A methionine lies at the heart of the site, on a helical face where nonpolar side chains are bordered by acidic and basic ones. It belongs to the target, a HEPN domain-containing protein from the Microgenomates group, possibly represented here by a single domain. The binder was a nanobody of 115 residues. Every structure and every effect on binding described here came from prediction, so they are presumably fair guesses, but none was measured.

Target sequence: MNTYISLSSLAMDLDRVSLGLYRKSYKMADRFTQEALKRKKEIDTRKVKPYVAKLLDDMERSLQSRDYVRKAEDALMYSTLFQNAALKSK

Starting nanobody: EVQLVESGGGLVQAGESLRLSCAASGSSLSNRAVGWYRQPPGKQREGVAAIMTSGLIIYAESVKGRFAISKANAKNTVYLQMNSLRPEDTAVYYCKVIKGGRHYWGQGTQVTVSS

Structure prediction before any mutation:
Amino acid sequence: MNTYISLSSLAMDLDRVSLGLYRKSYKMADRFTQEALKRKKEIDTRKVKPYVAKLLDDMERSLQSRDYVRKAEDALMYSTLFQNAALKSK
Amino acid sequence: EVQLVESGGGLVQAGESLRLSCAASGSSLSNRAVGWYRQPPGKQREGVAAIMTSGLIIYAESVKGRFAISKANAKNTVYLQMNSLRPEDTAVYYCKVIKGGRHYWGQGTQVTVSS
Repeated sequence: MNTYISLSSLAMDLDRVSLGLYRKSYKMADRFTQEALKRKKEIDTRKVKPYVAKLLDDMERSLQSRDYVRKAEDALMYSTLFQNAALKSK
Repeated sequence: EVQLVESGGGLVQAGESLRLSCAASGSSLSNRAVGWYRQPPGKQREGVAAIMTSGLIIYAESVKGRFAISKANAKNTVYLQMNSLRPEDTAVYYCKVIKGGRHYWGQGTQVTVSS
């Protein structure tokens, strides 16, 4: 498993969650929420820095929010943080 | 549209402190995700600190314990208190706000830490 690819893919999944919520395309948002959670389970936490492992747990909790505006905003923040983490993993 | 203006950067010596401000207009910062990022010379932009919509505060490991993010909703301003500065903290610092599925960035403020 390539950490850069996994974290970059997760960032893209989170972008799509936010886009779906913003557009009120809730089936799209749900699908990419499921993809993000699947991606999280596939990431080997021993191969990422401790703060990235904590971010993964925090992100998972944020995706359970029923406040769609907050969920969408937080998803974009996590997307940026994971993309930055992906770049630093090279 | 949301506009962000950073201030408070400058040239300081290692061990000193700076406080950055990010004044927002065009939207309230109440209950919004806000963050500070930095771009060191010749490197990619990286996250420094964020306040999520829940109020959860996140710090990059390299600044934890030295930097503090806060938000003054009455002044529509987010701050970054930077203590015990090191030369590796040298960067252009940007604030970011997310609204309506869009990222809004400020113009950046330069922080230079000399040894």

Positions are counted sequentially along each chain, not by an antibody numbering scheme. That methionine is the target's M77, and in the starting model the binder surrounded it with A33 from CDR1, M52 from CDR2, and K96 and I98 from CDR3. Nearby, the binder's R32 formed a salt bridge with the target's E73, and its T53 hydrogen-bonded to the target's D74. The framework took part too, with Y37 against the target's T80 and E46 paired with the target's K88. Each variant was built on the best design so far, the current lead, and compared with it.

The first variant changed V to F at position 34, in CDR1, and the modelled interface deteriorated. The valine had only grazed the target's M77, and the phenylalanine could not be placed with confidence. This position usually points into a nanobody's core, so a large ring may have disturbed the support for the loop, although the contacts cannot establish that.

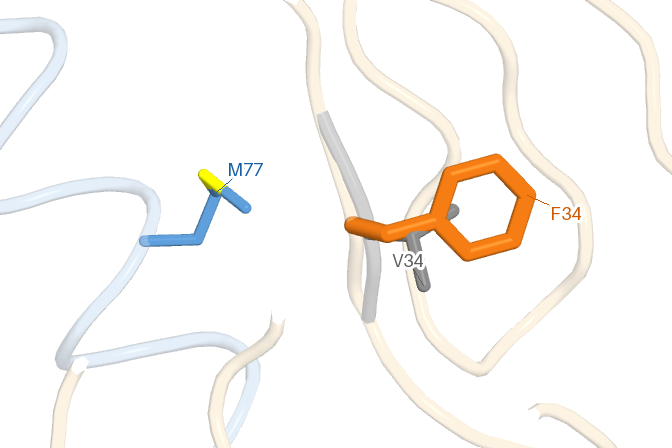
V to F at binder position 34 near the target's M77, with the old side chain in gray, the new one in orange and target residues in blue. Throughout, dashed lines are the polar contacts of just the one model drawn; only those that persist from model to model count as bonds in the text.

Two mutations came together next, Y to K at position 59 in CDR2 and I to V at position 98 in CDR3, and the modelled interface improved. The tyrosine had made no consistent contact with the target, while the lysine just brushed the target's Y51. The valine lay against the target's E73, L76 and M77, as the isoleucine had, so losing a carbon cost it none of its partners. These small differences do not explain the gain, and neither mutation can be credited alone. Both were carried forward in the new lead.

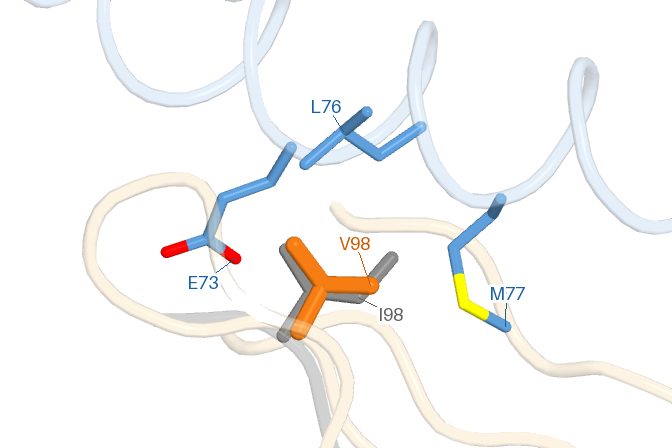
I to V at binder position 98, with the target's E73, L76 and M77.

With G to M at position 100, in CDR3, the modelled interface deteriorated. The glycine had been at the very edge of contact with the target's Y22, and the methionine settled against that ring. Methionine and aromatic rings generally pair well, so the cost may have lain in the loop, where glycine permits backbone angles that other residues find strained.

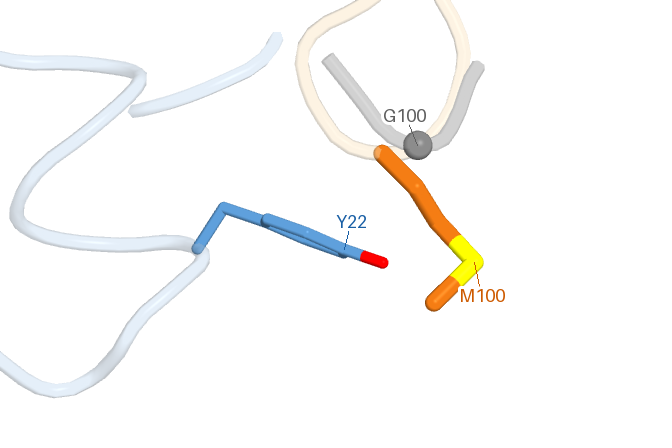
G to M at binder position 100, beside the target's Y22.

Combining N to Y at position 31 in CDR1 with K to Y at position 96 in CDR3 made the modelled interface deteriorate. The asparagine had hydrogen-bonded to the target's R70, whereas the tyrosine only leaned against it. At 96, tyrosine reproduced the lysine's contact with the target's M77 and its hydrogen bond to T80. Elsewhere, the binder's T53 lost touch with the target's E73, and its V98 with M77. The added bulk may have displaced these neighbours, but the blame could not be assigned to either ring.

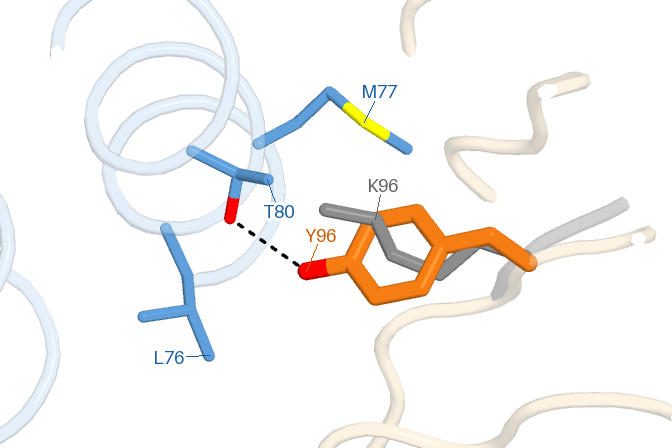
K to Y at binder position 96, with the target's L76, M77 and T80.

The modelled interface deteriorated when G was changed to L at position 100. Like methionine, leucine turned a marginal approach to the target's Y22 into real packing. A second hydrophobic side chain had reached the ring without benefit, which suggested that the glycine was worth more than this contact.

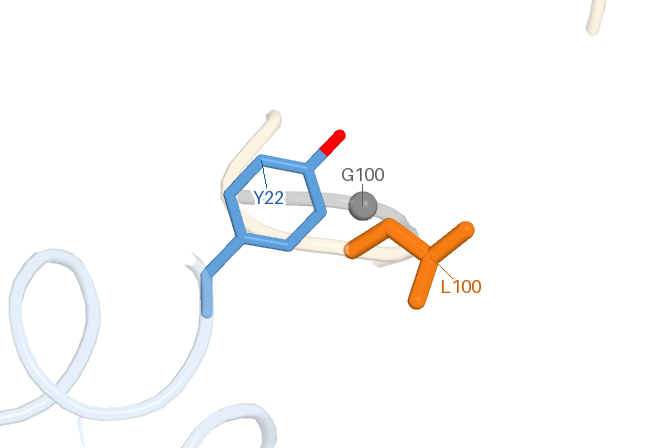
G to L at binder position 100, next to the target's Y22.

Changing V to L at position 98 caused a large deterioration of the modelled interface. Leucine still met the target's L76 and M77 but gave up the valine's contact with E73. Valine and isoleucine, which both made that contact, branch at the beta carbon, while leucine branches one atom farther out. I would infer that this spot needs bulk close to the backbone, and that hydrophobicity alone is not enough.

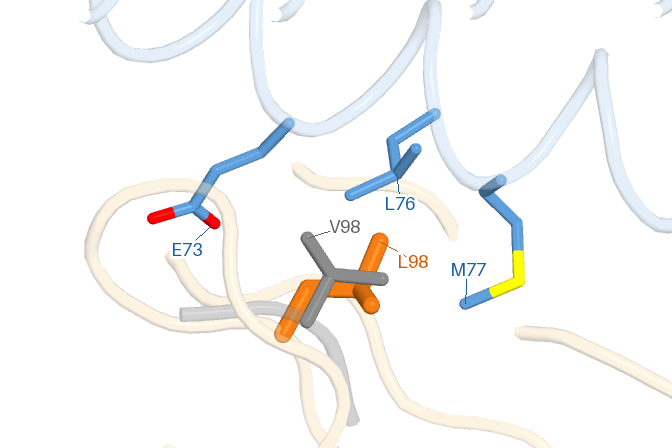
V to L at binder position 98, among the target's E73, L76 and M77.

Another variant put a charge into CDR3, G to R at position 100, and the modelled interface deteriorated. The arginine only skimmed the target's Y22 and E73, forming no salt bridge with the glutamate. It presumably sacrificed the glycine's conformational freedom and got little in return.

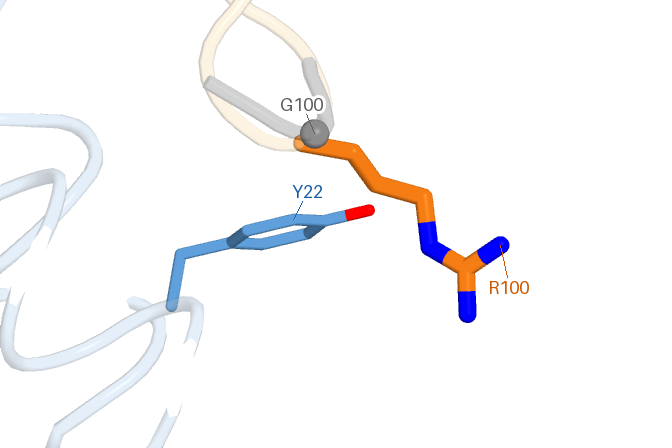
G to R at binder position 100, shown with the target's Y22.

One residue along, G to H at position 101 improved the modelled interface. This glycine had made only glancing contact with the target's Y22 and L76. The histidine packed against both, and against S18 and L19, and it hydrogen-bonded to the side chain and backbone of the target's D15. A flat ring with polar nitrogens suits such a mixed pocket, since it can cover nonpolar surface while satisfying an aspartate at the rim. The binder's G100 also gained a backbone hydrogen bond to the target's E73, though its T53 lost contact with that glutamate. This variant became the current lead.

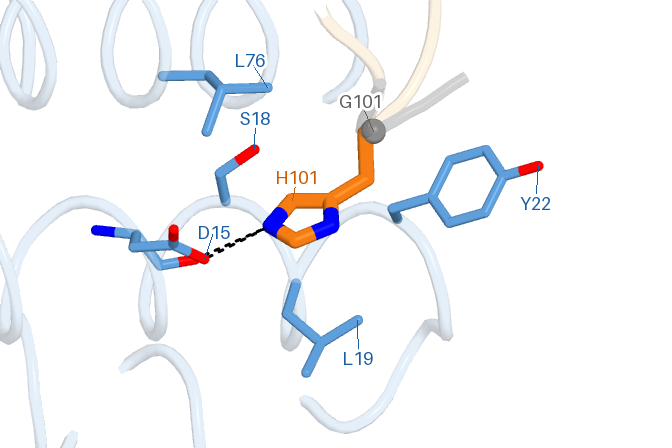
G to H at binder position 101, with the target's D15, S18, L19, Y22 and L76.

On that background, K to R at position 99 together with G to M at position 100, both in CDR3, made the modelled interface deteriorate. The arginine, like the lysine, stayed at the fringe of the target's E73. The methionine reached the target's Y22, but the backbone hydrogen bond from position 100 to E73 disappeared. The earlier results made the methionine the likelier cause, though this pair could not settle it.

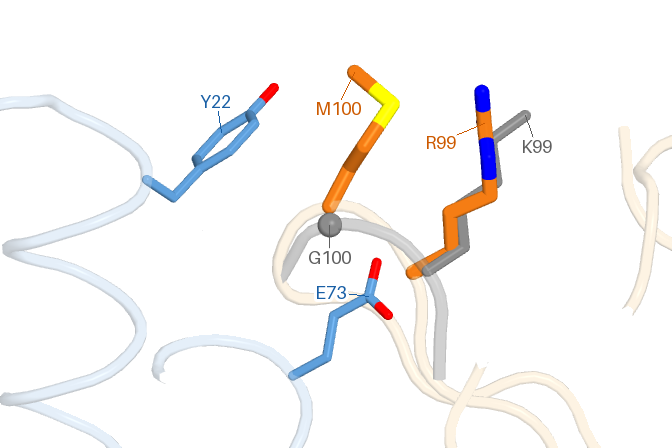
K to R at binder position 99 and G to M at position 100, with the target's Y22 and E73.

A variant carrying M to F at position 52 in CDR2 and K to W at position 96 saw the modelled interface deteriorate. Phenylalanine kept the methionine's partners, the target's D74, M77 and Y78. Tryptophan stayed on M77 and reached the target's L81, but lost the lysine's hydrogen bond to T80. The binder's H103 picked up T80, while its I58 left the target's Y78 and met K54. Rigid rings may fit around M77 less readily than flexible chains, but their separate effects were unresolved.

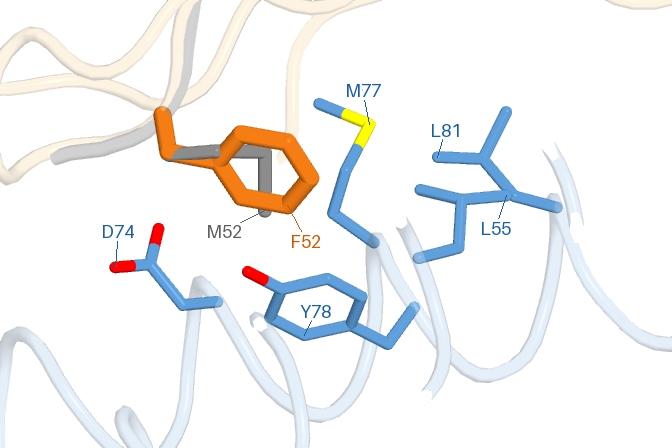
M to F at binder position 52, with the target's L55, D74, M77, Y78 and L81.

Alone, K to R at position 99 left the modelled interface essentially unchanged. Both side chains are long and positive, and neither came more than fleetingly close to the target's E73. The lead kept its lysine.

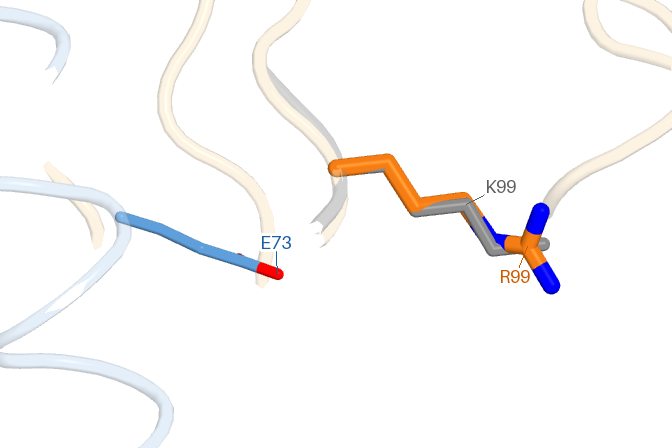
K to R at binder position 99, near the target's E73.

When G to M at position 100 was made by itself on the H101 lead, the modelled interface deteriorated. The methionine rested against the target's Y22, and this time the backbone hydrogen bond to E73 survived. Breaking that bond therefore could not be the whole explanation. A preference for glycine in the loop remained the simplest reading, though the contacts did not show it directly.

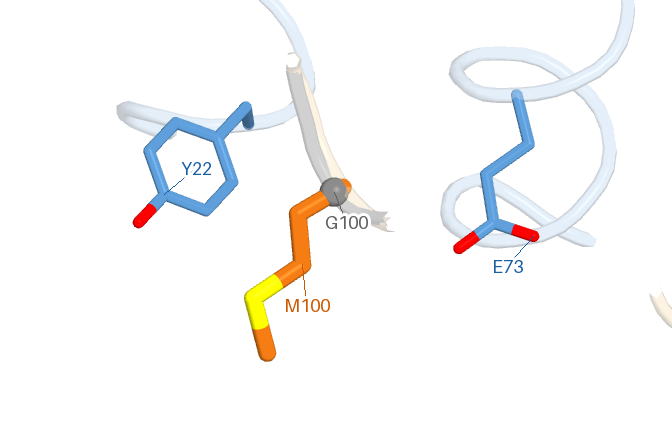
G to M at binder position 100, with the target's Y22 and E73.

Back in CDR1, R to N at position 32 led to a deterioration of the modelled interface. The salt bridge to the target's E73 gave way to a hydrogen bond from a shorter, neutral side chain, and the binder's G100 lost its backbone bond to the same glutamate. The arginine probably both balanced the charge of E73 and held it where CDR3 could reach it.

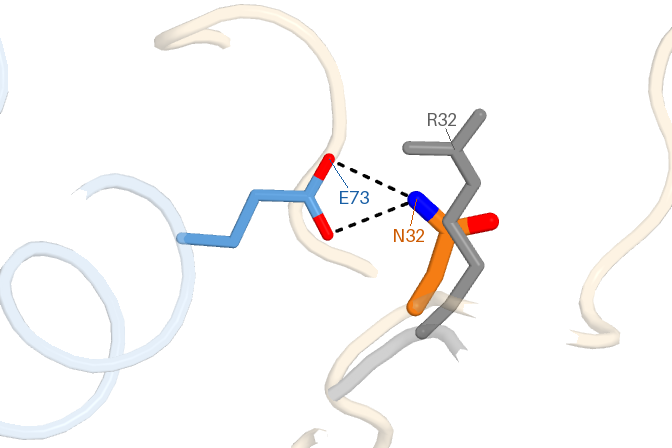
R to N at binder position 32, facing the target's E73.

The modelled interface deteriorated sharply with R to Y at position 32 plus K to R at position 99. The tyrosine hardly reached the target's E73, and the arginine at 99 moved in to form a salt bridge with it. The glutamate thus still had a positive partner, but supplying one from CDR3 evidently did not make up for the change in CDR1.

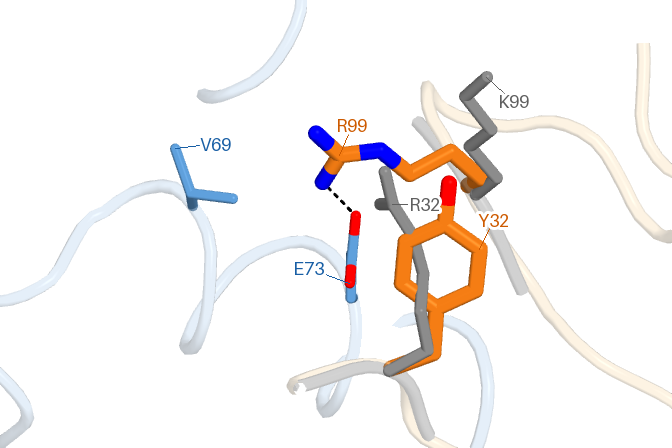
R to Y at binder position 32 and K to R at position 99, with the target's V69 and E73.

Taken alone, R to Y at position 32 also produced a large deterioration of the modelled interface, so this mutation was sufficient for a loss of that size. The ring lay against the target's E73 with neither a salt bridge nor a hydrogen bond. The binder's H101 shifted too, losing its bond to the backbone of the target's D15 while gaining packing with D15 and a bond to S18, and its Y37 reached the target's N84. Covering a carboxylate without giving it a polar partner is generally costly, which may be why tyrosine fared worse than asparagine.

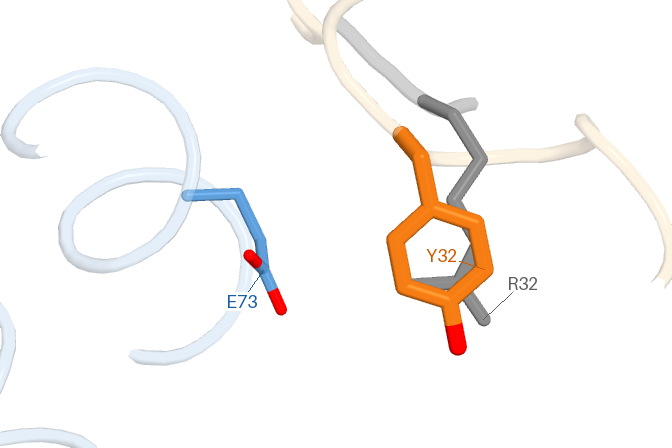
R to Y at binder position 32, beside the target's E73.

With K to M at position 96, the modelled interface improved. The lysine had run along the target's M77 and hydrogen-bonded to T80. Methionine gave up that bond and packed against both, and the binder's Y37 gained contact with the target's N84. Methionine is about as slender and flexible as lysine, so it probably filled the same space without burying a charge on a largely nonpolar patch. It was carried forward in the new lead.

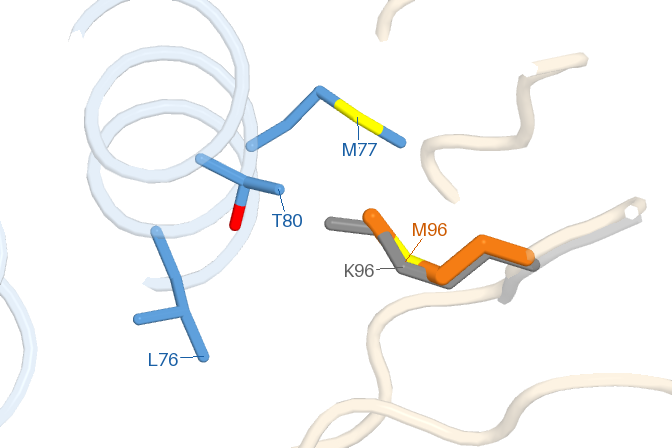
K to M at binder position 96, with the target's L76, M77 and T80.

Pairing R to H at position 32 with G to N at position 100 made the modelled interface deteriorate. The histidine touched and hydrogen-bonded to the target's E73 but formed no salt bridge, and the asparagine met the target's Y22 while losing the glycine's backbone bond to E73. The binder's A33 gained a backbone bond to E73 and its A50 reached M77, but packing was lost between its N31, E46 and W105 and the target's R70, K88 and T80, respectively. Both positions had resisted substitution before, so either mutation could have contributed.

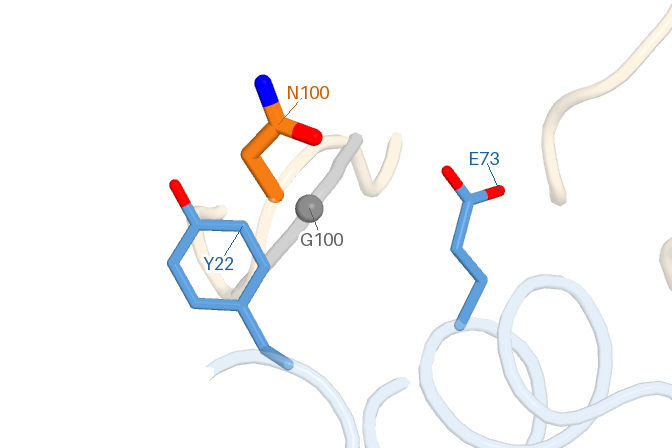
G to N at binder position 100, with the target's Y22 and E73.

A variant with L to T at position 56 in CDR2 and M back to K at position 96 gave a deterioration of the modelled interface. The shorter threonine all but lost the leucine's contact with the target's D58. The lysine regained its hydrogen bond to the target's T80, while the binder's Y37 lost N84, its E46 no longer packed against K88, and its I58 moved from the target's Y78 to Y51. This agreed with the earlier preference for methionine at 96, but left the threonine's own effect unknown.

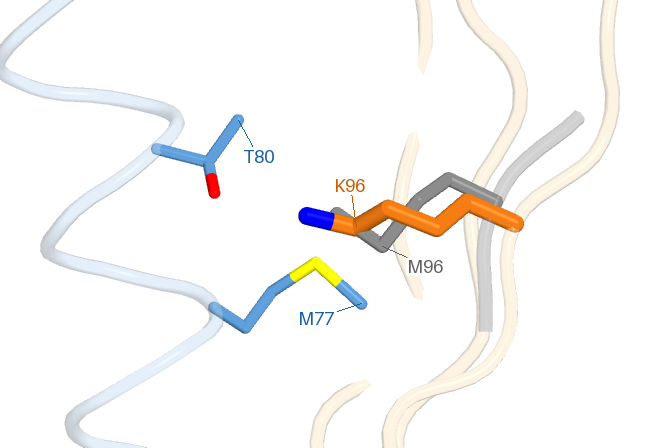
M to K at binder position 96, with the target's M77 and T80.

The best design overall was therefore the lead carrying Y to K at position 59, K to M at position 96, I to V at position 98 and G to H at position 101. Its modelled interface was greatly improved over the start and was predicted with confidence.

Final nanobody: EVQLVESGGGLVQAGESLRLSCAASGSSLSNRAVGWYRQPPGKQREGVAAIMTSGLIIKAESVKGRFAISKANAKNTVYLQMNSLRPEDTAVYYCMVVKGHRHYWGQGTQVTVSS

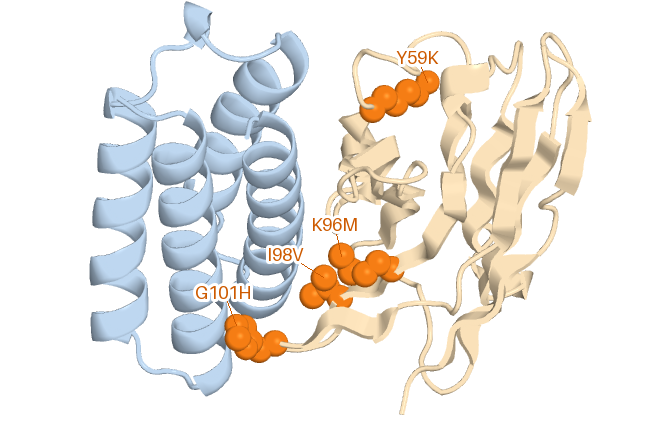
The whole final complex, with the target in pale blue, the binder in pale orange and the side chains that differ from the start as orange spheres.

For this target, the predictions favor slender or compact nonpolar side chains over its L76, M77 and T80, namely methionine at binder position 96 and a beta-branched residue such as valine at 98. They favor arginine at 32 for the target's E73, glycine at 100 so that its backbone can approach the same glutamate, and histidine at 101 for the pocket formed by the target's D15, S18, L19, Y22 and L76. Around these, the model relied on the binder's N31, M52 and T53 at the target's R70, D74 and Y78, and on framework contacts from T80 to K88, although none of those binder residues was varied alone. Position 99 accepted lysine or arginine.

The predictions argue most strongly against tyrosine at 32 and leucine at 98. They also disfavor other replacements of R32, phenylalanine at 34, a charged lysine at 96, and side chains added at 100, even those that reach the target's Y22. Aromatic rings at 31, 52 and 96 deserve caution, though they were tested only in pairs.